# Fitting two helices to a cytochrome P450 sheet

The surface covered by this binder was mostly beta sheet, with valine, leucine, isoleucine and phenylalanine side chains lying among threonines and histidines, and a few loop residues alongside. It belonged to a protein annotated as a cytochrome P450 from Hyphomicrobiales, of which our sequence may be a single domain.

The target: MWEAQDILACEEKLRTAMIAGDVETLSELIDDDLVFTDPMGNVMTKEEDLEAHRSRVLCIQRLDLFETAFHPLHGFIVVTTKARLEAMYDQNPVSGTFAYTRIWHQDEHGWRISAGHCSRIGDL

The starting minibinder, 66 residues long: SAEEQAREAVRILREEGPEAAAEYLRSLGTPMGGLIAQLVEIMDKEGKPTESIADFIEELFELLSQ

A model of the two together, with the target as the first chain:
């Protein structure tokens, strides 16, 4: 059984690992078969996401989450949240407000993100 | 519409099974379709009942279409 406190801890661990570029921690939190869709509609795999951090192509300076909600659905925990993001992508600044959906699933190794989606909001 | 896509996925799930439902969802060519298709495959691999998968599809489409 899950508790909201457990998923909050996972979300905070993810947030800090993303800011730090902590590929080892990210690899523990992300399912090997990840399907993640970025704001441009590109479908990212786990290895592509890790490589962006590992290579420093993606560097996140600020990732502040707000309006976070948890929706337990049939063994998954669907997290919806908004984020204020400030980052560099391939030496280009990226900033704005984004809406994230992350799907957490628990296996014998712990909670892992199986799928996700991100859309830009707020400055269109 | 997302509501119509969810109903069609559930119809296919009940009539042809979770593999066919996932194929339909991927055929939509949308981020939502691909995400839900993978989750259906996870639920199928774990042996979840058909009606649990059906409820999940409808609930997730509704949640993500807001």
């Amino acid at each position: 059984m899950w508790e909201a406190q457990d998923i909050l801890a996972c979300e905070e661990k993810l947030r800090t690992a993303m800011i730090a570029g902590d590929v080892e921690t990210l690899s523990e939190l992300i399912d090997d078969d990840l399907v993640f869709t970025d704001p441009m509609g590109n479908v990212m795999t786990k290895e592509e996401d890790l490589e962006a951090h590992r290579s420093r192509v993606l560097c996140i300076q600020r990732l502040d989450l707000f309006e976070t909600a948890f929706h337990p659905l049939h063994g998954f925990i669907v997290v919806t949240t908004k984020a204020r993001l400030e980052a560099m992508y391939d030496q280009n600044p990226v900033s704005g407000t984004f809406a994230y959906t992350r799907i957490w699933h628990q296996d014998e190794h712990g909670w892992r993100i199986s799928a996700g989606h991100c859309s830009r909001i707020g400055d269109l | 519409s997302a509501e119509e896509q969810a109903r069609e996925a559930v119809r296919i799930l009940r009539e042809e099974g979770p593999e066919a439902a996932a194929e339909y969802l991927r055929s939509l060519g949308t981020p939502m379709g691909g995400l839900i298709a993978q989750l259906v495959e996870i639920m199928d691999k774990e042996g979840k009942p058909t009606e649990s998968i059906a409820d999940f599809i409808e609930e997730l489409f509704e949640l993500l279409s807001q």

Every structure and every effect on binding here came from computational prediction, not from measurement at the bench.

The binder met the target with its third and fourth helices. From helix 3, Leu35 and Leu39 rested on the target's Ile103 and its neighbours, while Gln38 and Glu46 made hydrogen bonds. From helix 4, Phe56, Glu59, Leu60 and Leu63 covered the area around the target's Leu73 and Val78. At each step, we will compare a variant with its parent, the best design up to that point.

## The middle of each helix

With G34N, the complex seemed far more tightly bound in the prediction. Gly34, in helix 3, had made no lasting contact, whereas the asparagine just grazed the target's Val35, Thr37 and Val43. Such light contact hardly explained so large an effect, though replacing a flexible glycine may also have steadied the helix. G34N was carried forward.

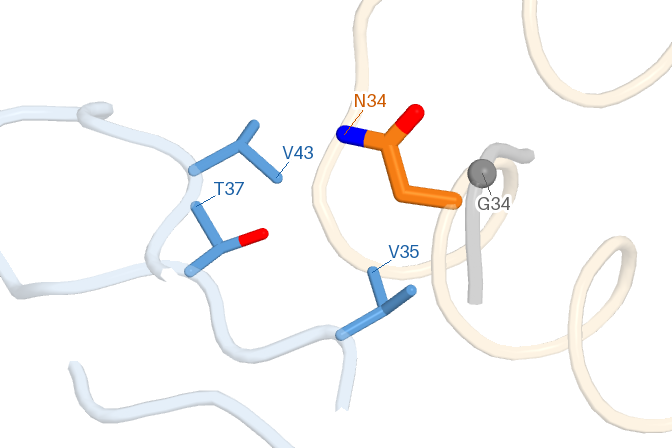
G34N beside Val35, Thr37 and Val43, with the old side chain in gray, the new one in orange and these target residues in blue. Dashes in these pictures mark polar contacts in a single prediction; the discussion ignores those that don't recur across predictions.

L35Y was worth a look, because it impaired predicted binding. The binder's leucine had nestled against the target's Thr101, Ile103, Ala115 and Gly116. Tyrosine gave up Thr101, reached the target's Val35 and hydrogen-bonded to His117, while the binder's Gln38 lost touch with Ala115. The new bond apparently did not pay for fitting in a rigid ring.

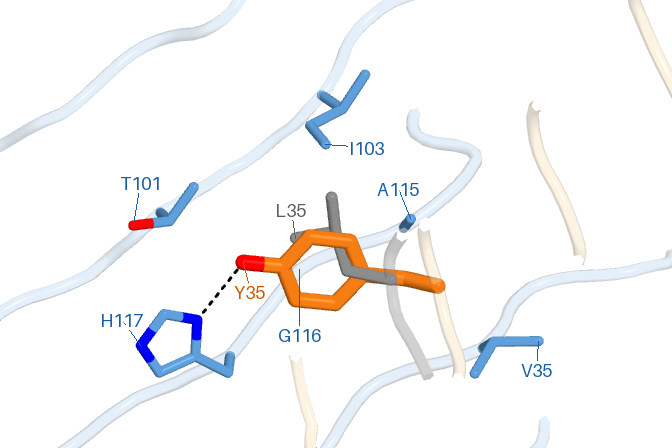
L35Y among the target's Val35, Thr101, Ile103, Ala115 and His117.

For E59R, the computed verdict was strongly detrimental. Glu59, in helix 4, had leaned on the target's Leu73 and hydrogen-bonded to His74 in a loop. Arginine kept the first contact but lost the bond. The binder's Asp55 bonded to His74 instead, seemingly without making up for the charge reversal.

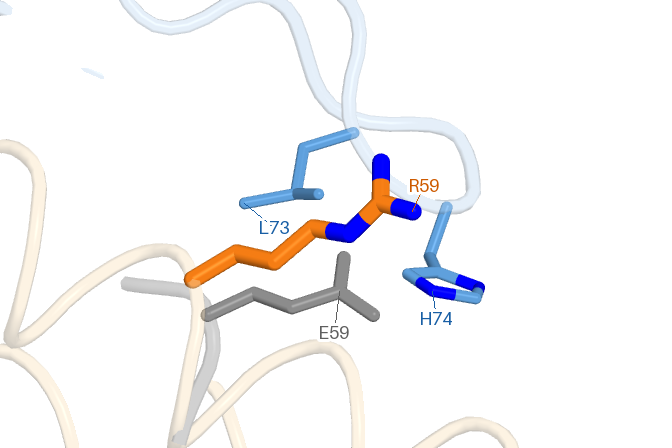
E59R with the target's Leu73 and His74.

The next mutation was L35M, and the modelled outcome was an improvement in binding. Methionine kept the target's Thr101, Ala115 and Gly116 and traded Ile103 for His117. An unbranched, flexible hydrophobic chain may lie more comfortably over the shallow surface that alanine and glycine provide. This variant became the parent.

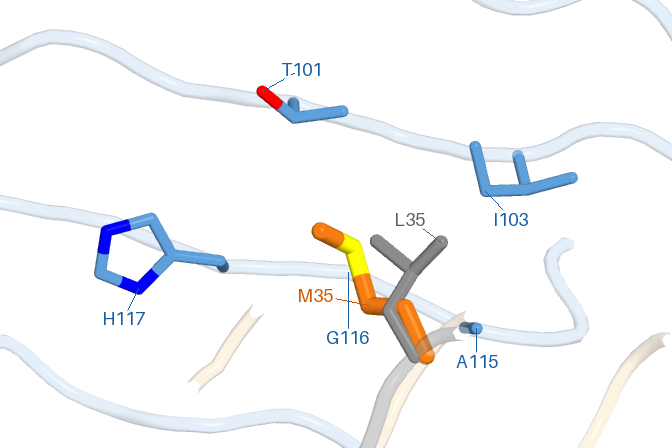
L35M over the target's Thr101, Ile103, Ala115, Gly116 and His117.

## Along the strands

L63F+L64A, compared with the parent, was predicted to reduce affinity sharply. Near the end of helix 4, Phe63 kept leucine's contacts with the target's His71 and Val78 and added Thr80. However, Ala64 no longer reached Thr101, and the binder's Leu60 came off Val78. Either mutation could have been responsible.

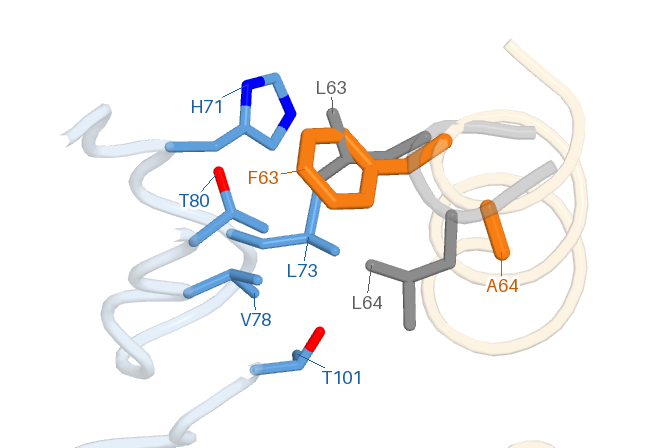
L63F+L64A with the target's His71, Val78, Thr80 and Thr101.

With N34R+L60Q, the modelled complex seemed far more loosely bound. In the parent, Asn34 had brushed the sheet and Leu60 had sat on the target's Leu73 and Val78. The variant could not be placed reliably, so there were no new contacts to interpret.

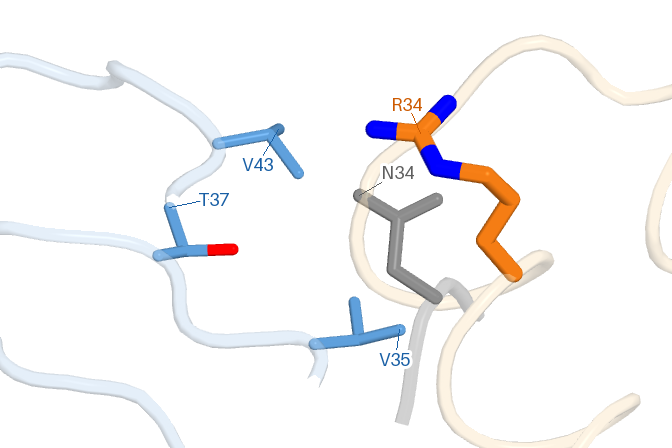
N34R near the target's Val35, Thr37 and Val43.

Q5E+M35L deserved attention, because it weakened computed binding. Position 5, in helix 1, had no stable contact with the target in either form. Leu35 regained the target's Ile103 and lost His117, undoing the earlier exchange. That reversal was the likelier cause, although Q5E was never tested alone.

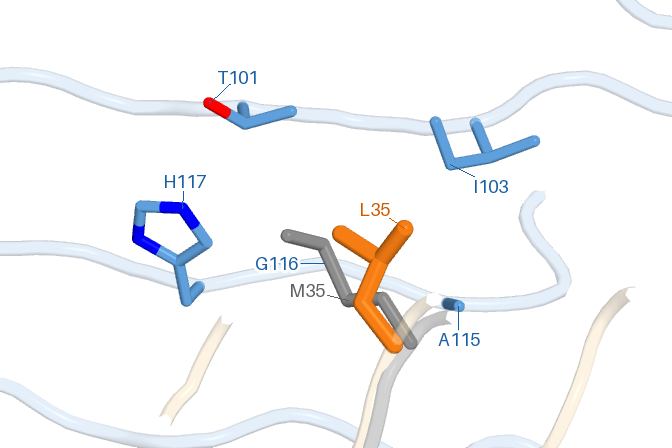
M35L against the target's Thr101, Ile103, Ala115 and His117.

The predicted verdict on M35V+L60D was heavily detrimental. No dependable binding arrangement emerged. Valine may have been too short to stretch from the target's Thr101 to His117 as methionine had, and aspartate put a charge where leucine had met Leu73 and Val78, but the two effects could not be separated.

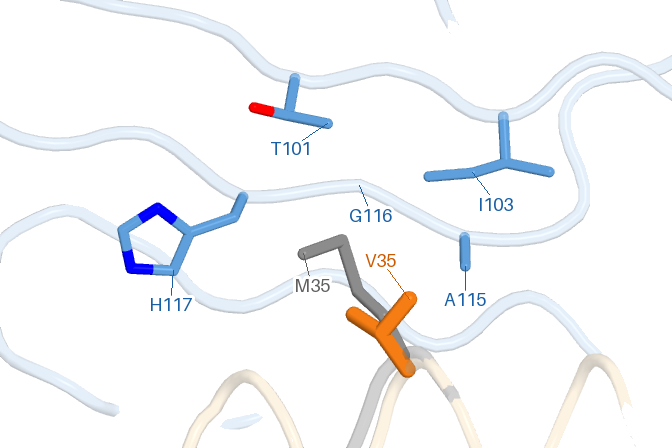
M35V with the target's Thr101, Ala115, Gly116 and His117.

## The loop histidine and the neighbouring sheet

The following step made E59G, and the outcome was a decline in predicted binding. Glycine lost the hydrogen bond to the target's His74 and only skimmed Leu73. It also tends to destabilize helices, which may have added to the cost.

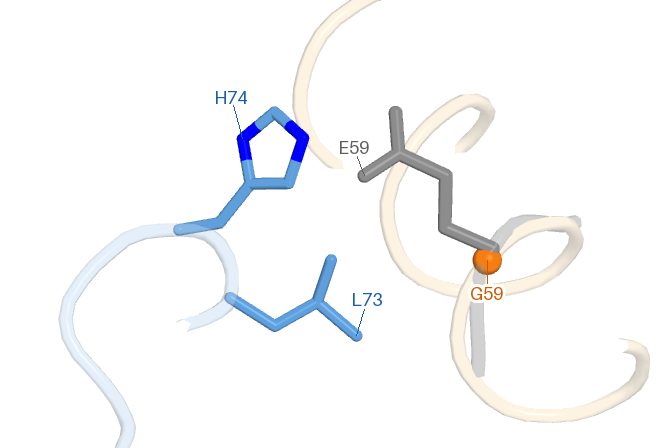
E59G beside the target's Leu73 and His74.

Against the parent, K45R+E59F was expected to lower affinity greatly. In helix 3, Arg45 lost lysine's faint contact with the target's Asp33. Phe59 spread across the target's His71, Leu73 and Val78 but could not bond to His74. Elsewhere, some contacts formed and others broke, including that of the binder's Met35 with Thr101, leaving the cause unresolved.

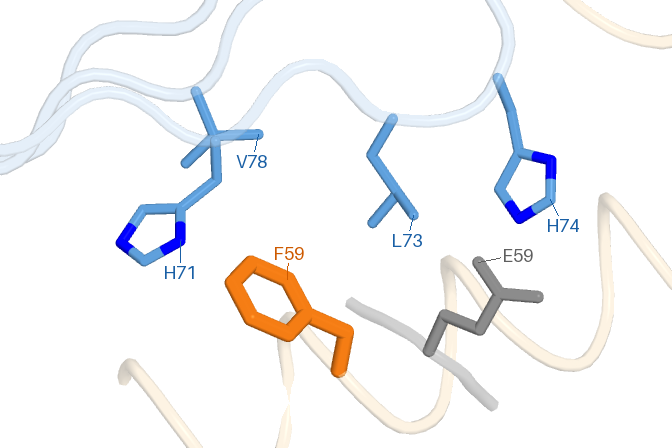
E59F among the target's His71, Leu73, His74 and Val78.

With M35Q, the complex looked much more loosely bound in the model. Glutamine, similar in length to methionine, stayed on the target's Ala115, Gly116 and His117 and even hydrogen-bonded to the histidine, but it lost Thr101. This suggested that the position needed nonpolar character as well as reach.

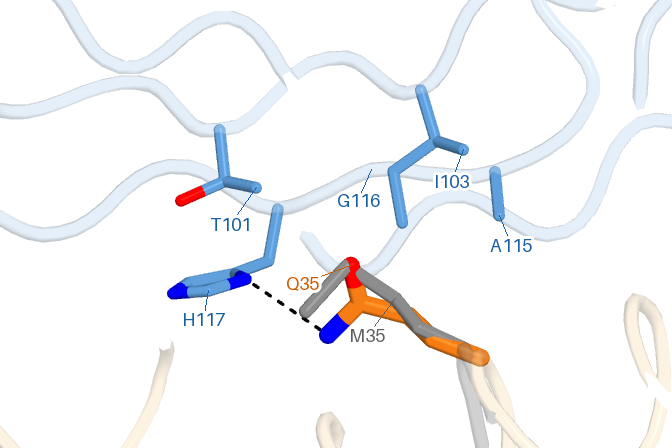
M35Q over the target's Thr101, Ala115, Gly116 and His117.

I42M merited a look, because it impaired modelled binding. Ile42, in helix 3, had pressed against the target's Phe76 and His105. Methionine kept both and added Ser114, so the contacts alone did not explain the decline.

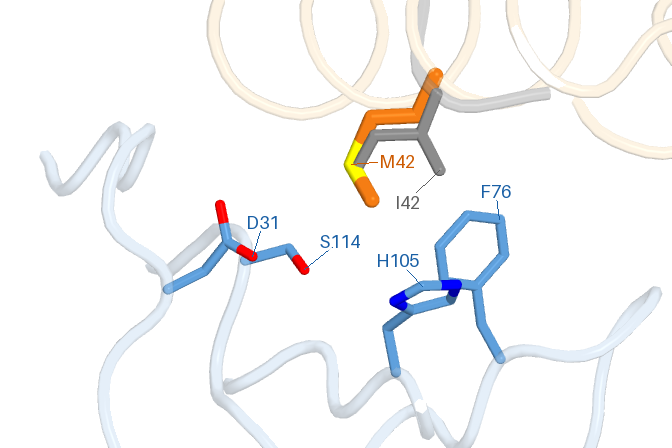
I42M with the target's Asp31, Phe76, His105 and Ser114.

## Around the target's Phe76 and His74

For L39W+E46M, the computed verdict was severely detrimental. Leu39 had rested on the target's Phe76 and Ile103, and Glu46 had hydrogen-bonded to His105. The variant's position on the target was uncertain. Crowding by tryptophan and loss of the glutamate's bond were both plausible reasons.

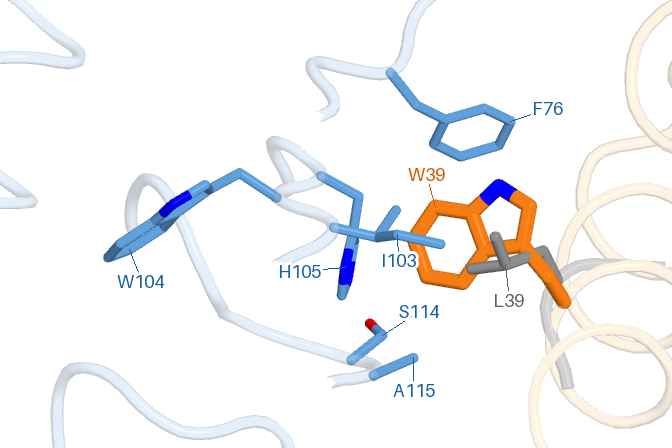
L39W near the target's Phe76, Ile103 and His105.

Then E59F was made alone, and the result was a steep decline in predicted binding. The ring again covered the target's His71, Leu73 and Val78 at the expense of the His74 bond, while the binder's Pro31, Met35 and Phe56 lost His117, Thr101 and His74, respectively. Glycine had lost the same bond at less cost, so bulk may have brought a penalty of its own.

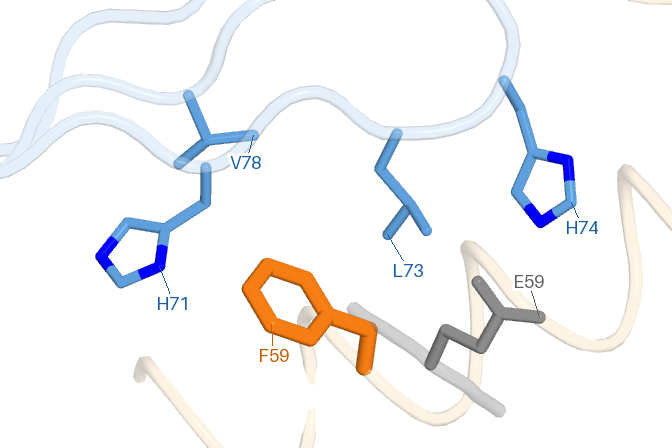
E59F facing the target's His71, Leu73, His74 and Val78.

L39K+S52N was predicted to leave affinity far below the parent's. Ser52, in helix 4, had only brushed the target's His74, whereas Leu39 had occupied the hydrophobic patch at Phe76 and Ile103. Burying a lysine there would probably be costly, but with two mutations and no trustworthy structure, that remained a guess.

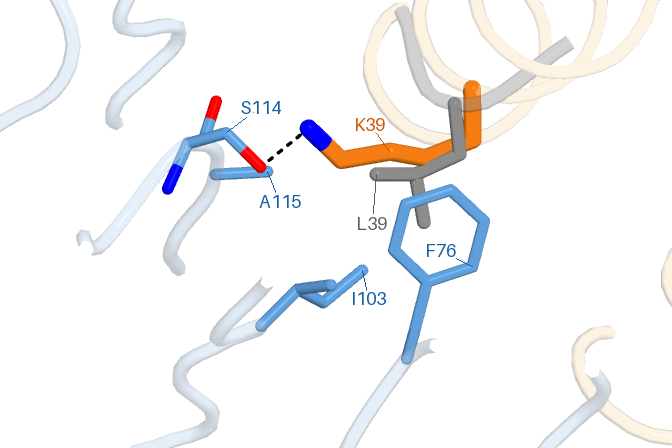
L39K with the target's Phe76, Ile103, Ser114 and Ala115.

With L39V+F56A, the predicted complex seemed more tightly bound. Val39 retained the target's Phe76 and Ile103, while Ala56 kept His74 and released Leu73 and Phe76. The binder's Met35 gained Ile103, its Gln38 moved from Val35 to Ser114 and Ala115, and its Leu60 and Leu64 lost Val78 and Thr101, respectively. Smaller side chains may have let helix 3 settle better, though neither mutation could be credited alone. Both were carried forward.

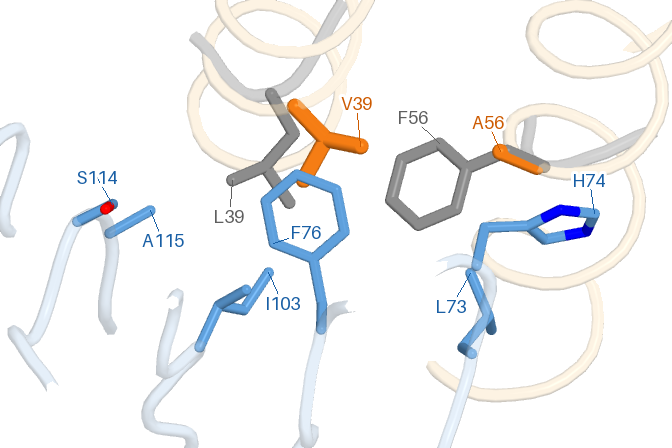
L39V+F56A among the target's Leu73, His74, Phe76 and Ile103.

## Across the face of the sheet

M35N+A56H was worth examining, because it greatly impaired predicted binding. Asn35 hydrogen-bonded to the target's His117 and the backbone of Gly116, but lost Thr101. His56 reached Leu73 and Phe76 and bonded to the backbone of His74, while the binder's Glu59 lost its bond to that residue. The result echoed M35Q, although either mutation might have contributed.

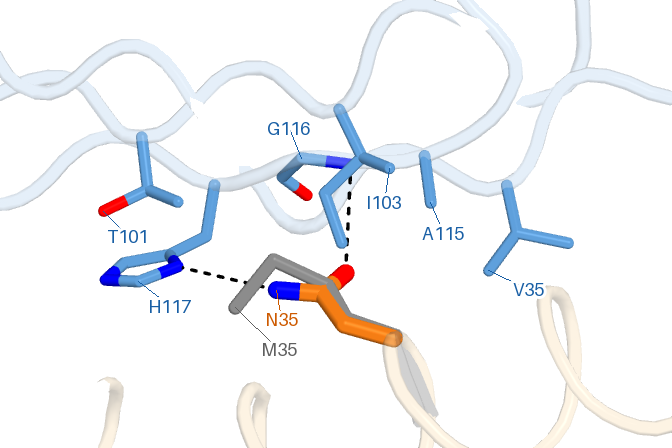
M35N beside the target's Thr101, Ile103, Gly116 and His117.

The modelled verdict on Q38L was detrimental. Leucine stayed against the target's Ser114 and Ala115 and added Val35, but could not reproduce glutamine's hydrogen bond to the backbone of Asp33. That bond was probably worth more than the extra hydrophobic contact.

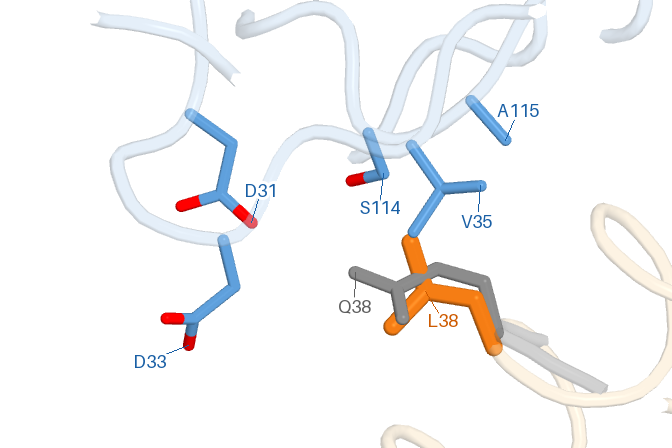
Q38L with the target's Asp33, Val35, Ser114 and Ala115.

Another step introduced L60K, and the outcome was a large decline in computed binding. Leucine had touched the target's Leu73; lysine touched both Leu73 and Val78, while the binder's Glu59 lost its His74 bond. A charge likely sat poorly on these nonpolar residues, consistent with the pairs containing glutamine or aspartate here.

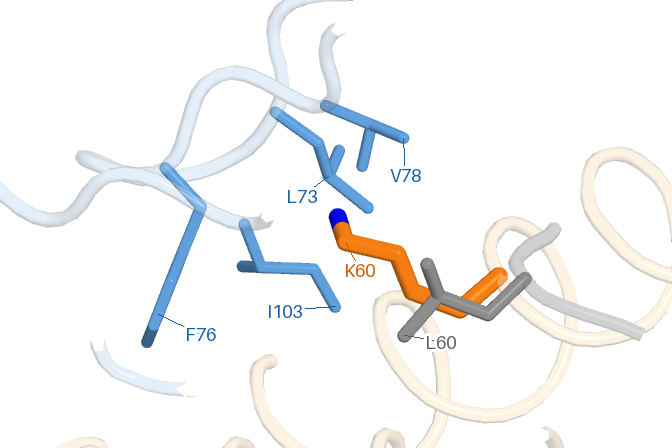
L60K near the target's Leu73, Phe76, Val78 and Ile103.

## The whole interface

The best design overall carried G34N+L35M+L39V+F56A. It was predicted to bind far better than the start, and its interface was modelled with confidence.

Its sequence: SAEEQAREAVRILREEGPEAAAEYLRSLGTPMGNMIAQVVEIMDKEGKPTESIADAIEELFELLSQ

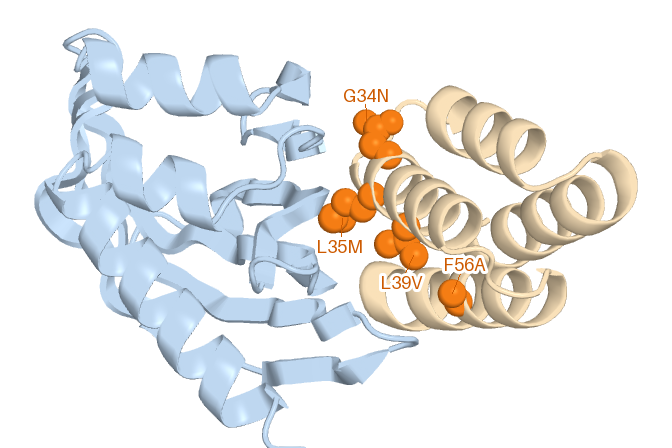
The final complex, with the target in pale blue, the binder in pale orange and the side chains changed from the start as orange spheres.

So what did this target want? On the binder's helix 3, the predictions favored asparagine over glycine at 34, and a flexible, nonpolar methionine at 35, lying across the target's Thr101, Ile103, Ala115, Gly116 and His117. They favored glutamine at 38 for its backbone hydrogen bond, and compact hydrophobic residues at 39 and 42 against the target's Phe76, with Val39 supported only in combination with Ala56. The binder's Pro31, Met43, Glu46 and Leu63 also held contacts, but none was varied alone.

On helix 4, the predictions favored glutamate at 59, bonded to the target's His74, and leucine at 60, against Leu73. They argued against tyrosine or polar amides at 35, bulky replacements at 59 and charge at 60. Extra contacts were no guarantee of better predicted binding when the side chain's chemistry did not match the surface beneath it.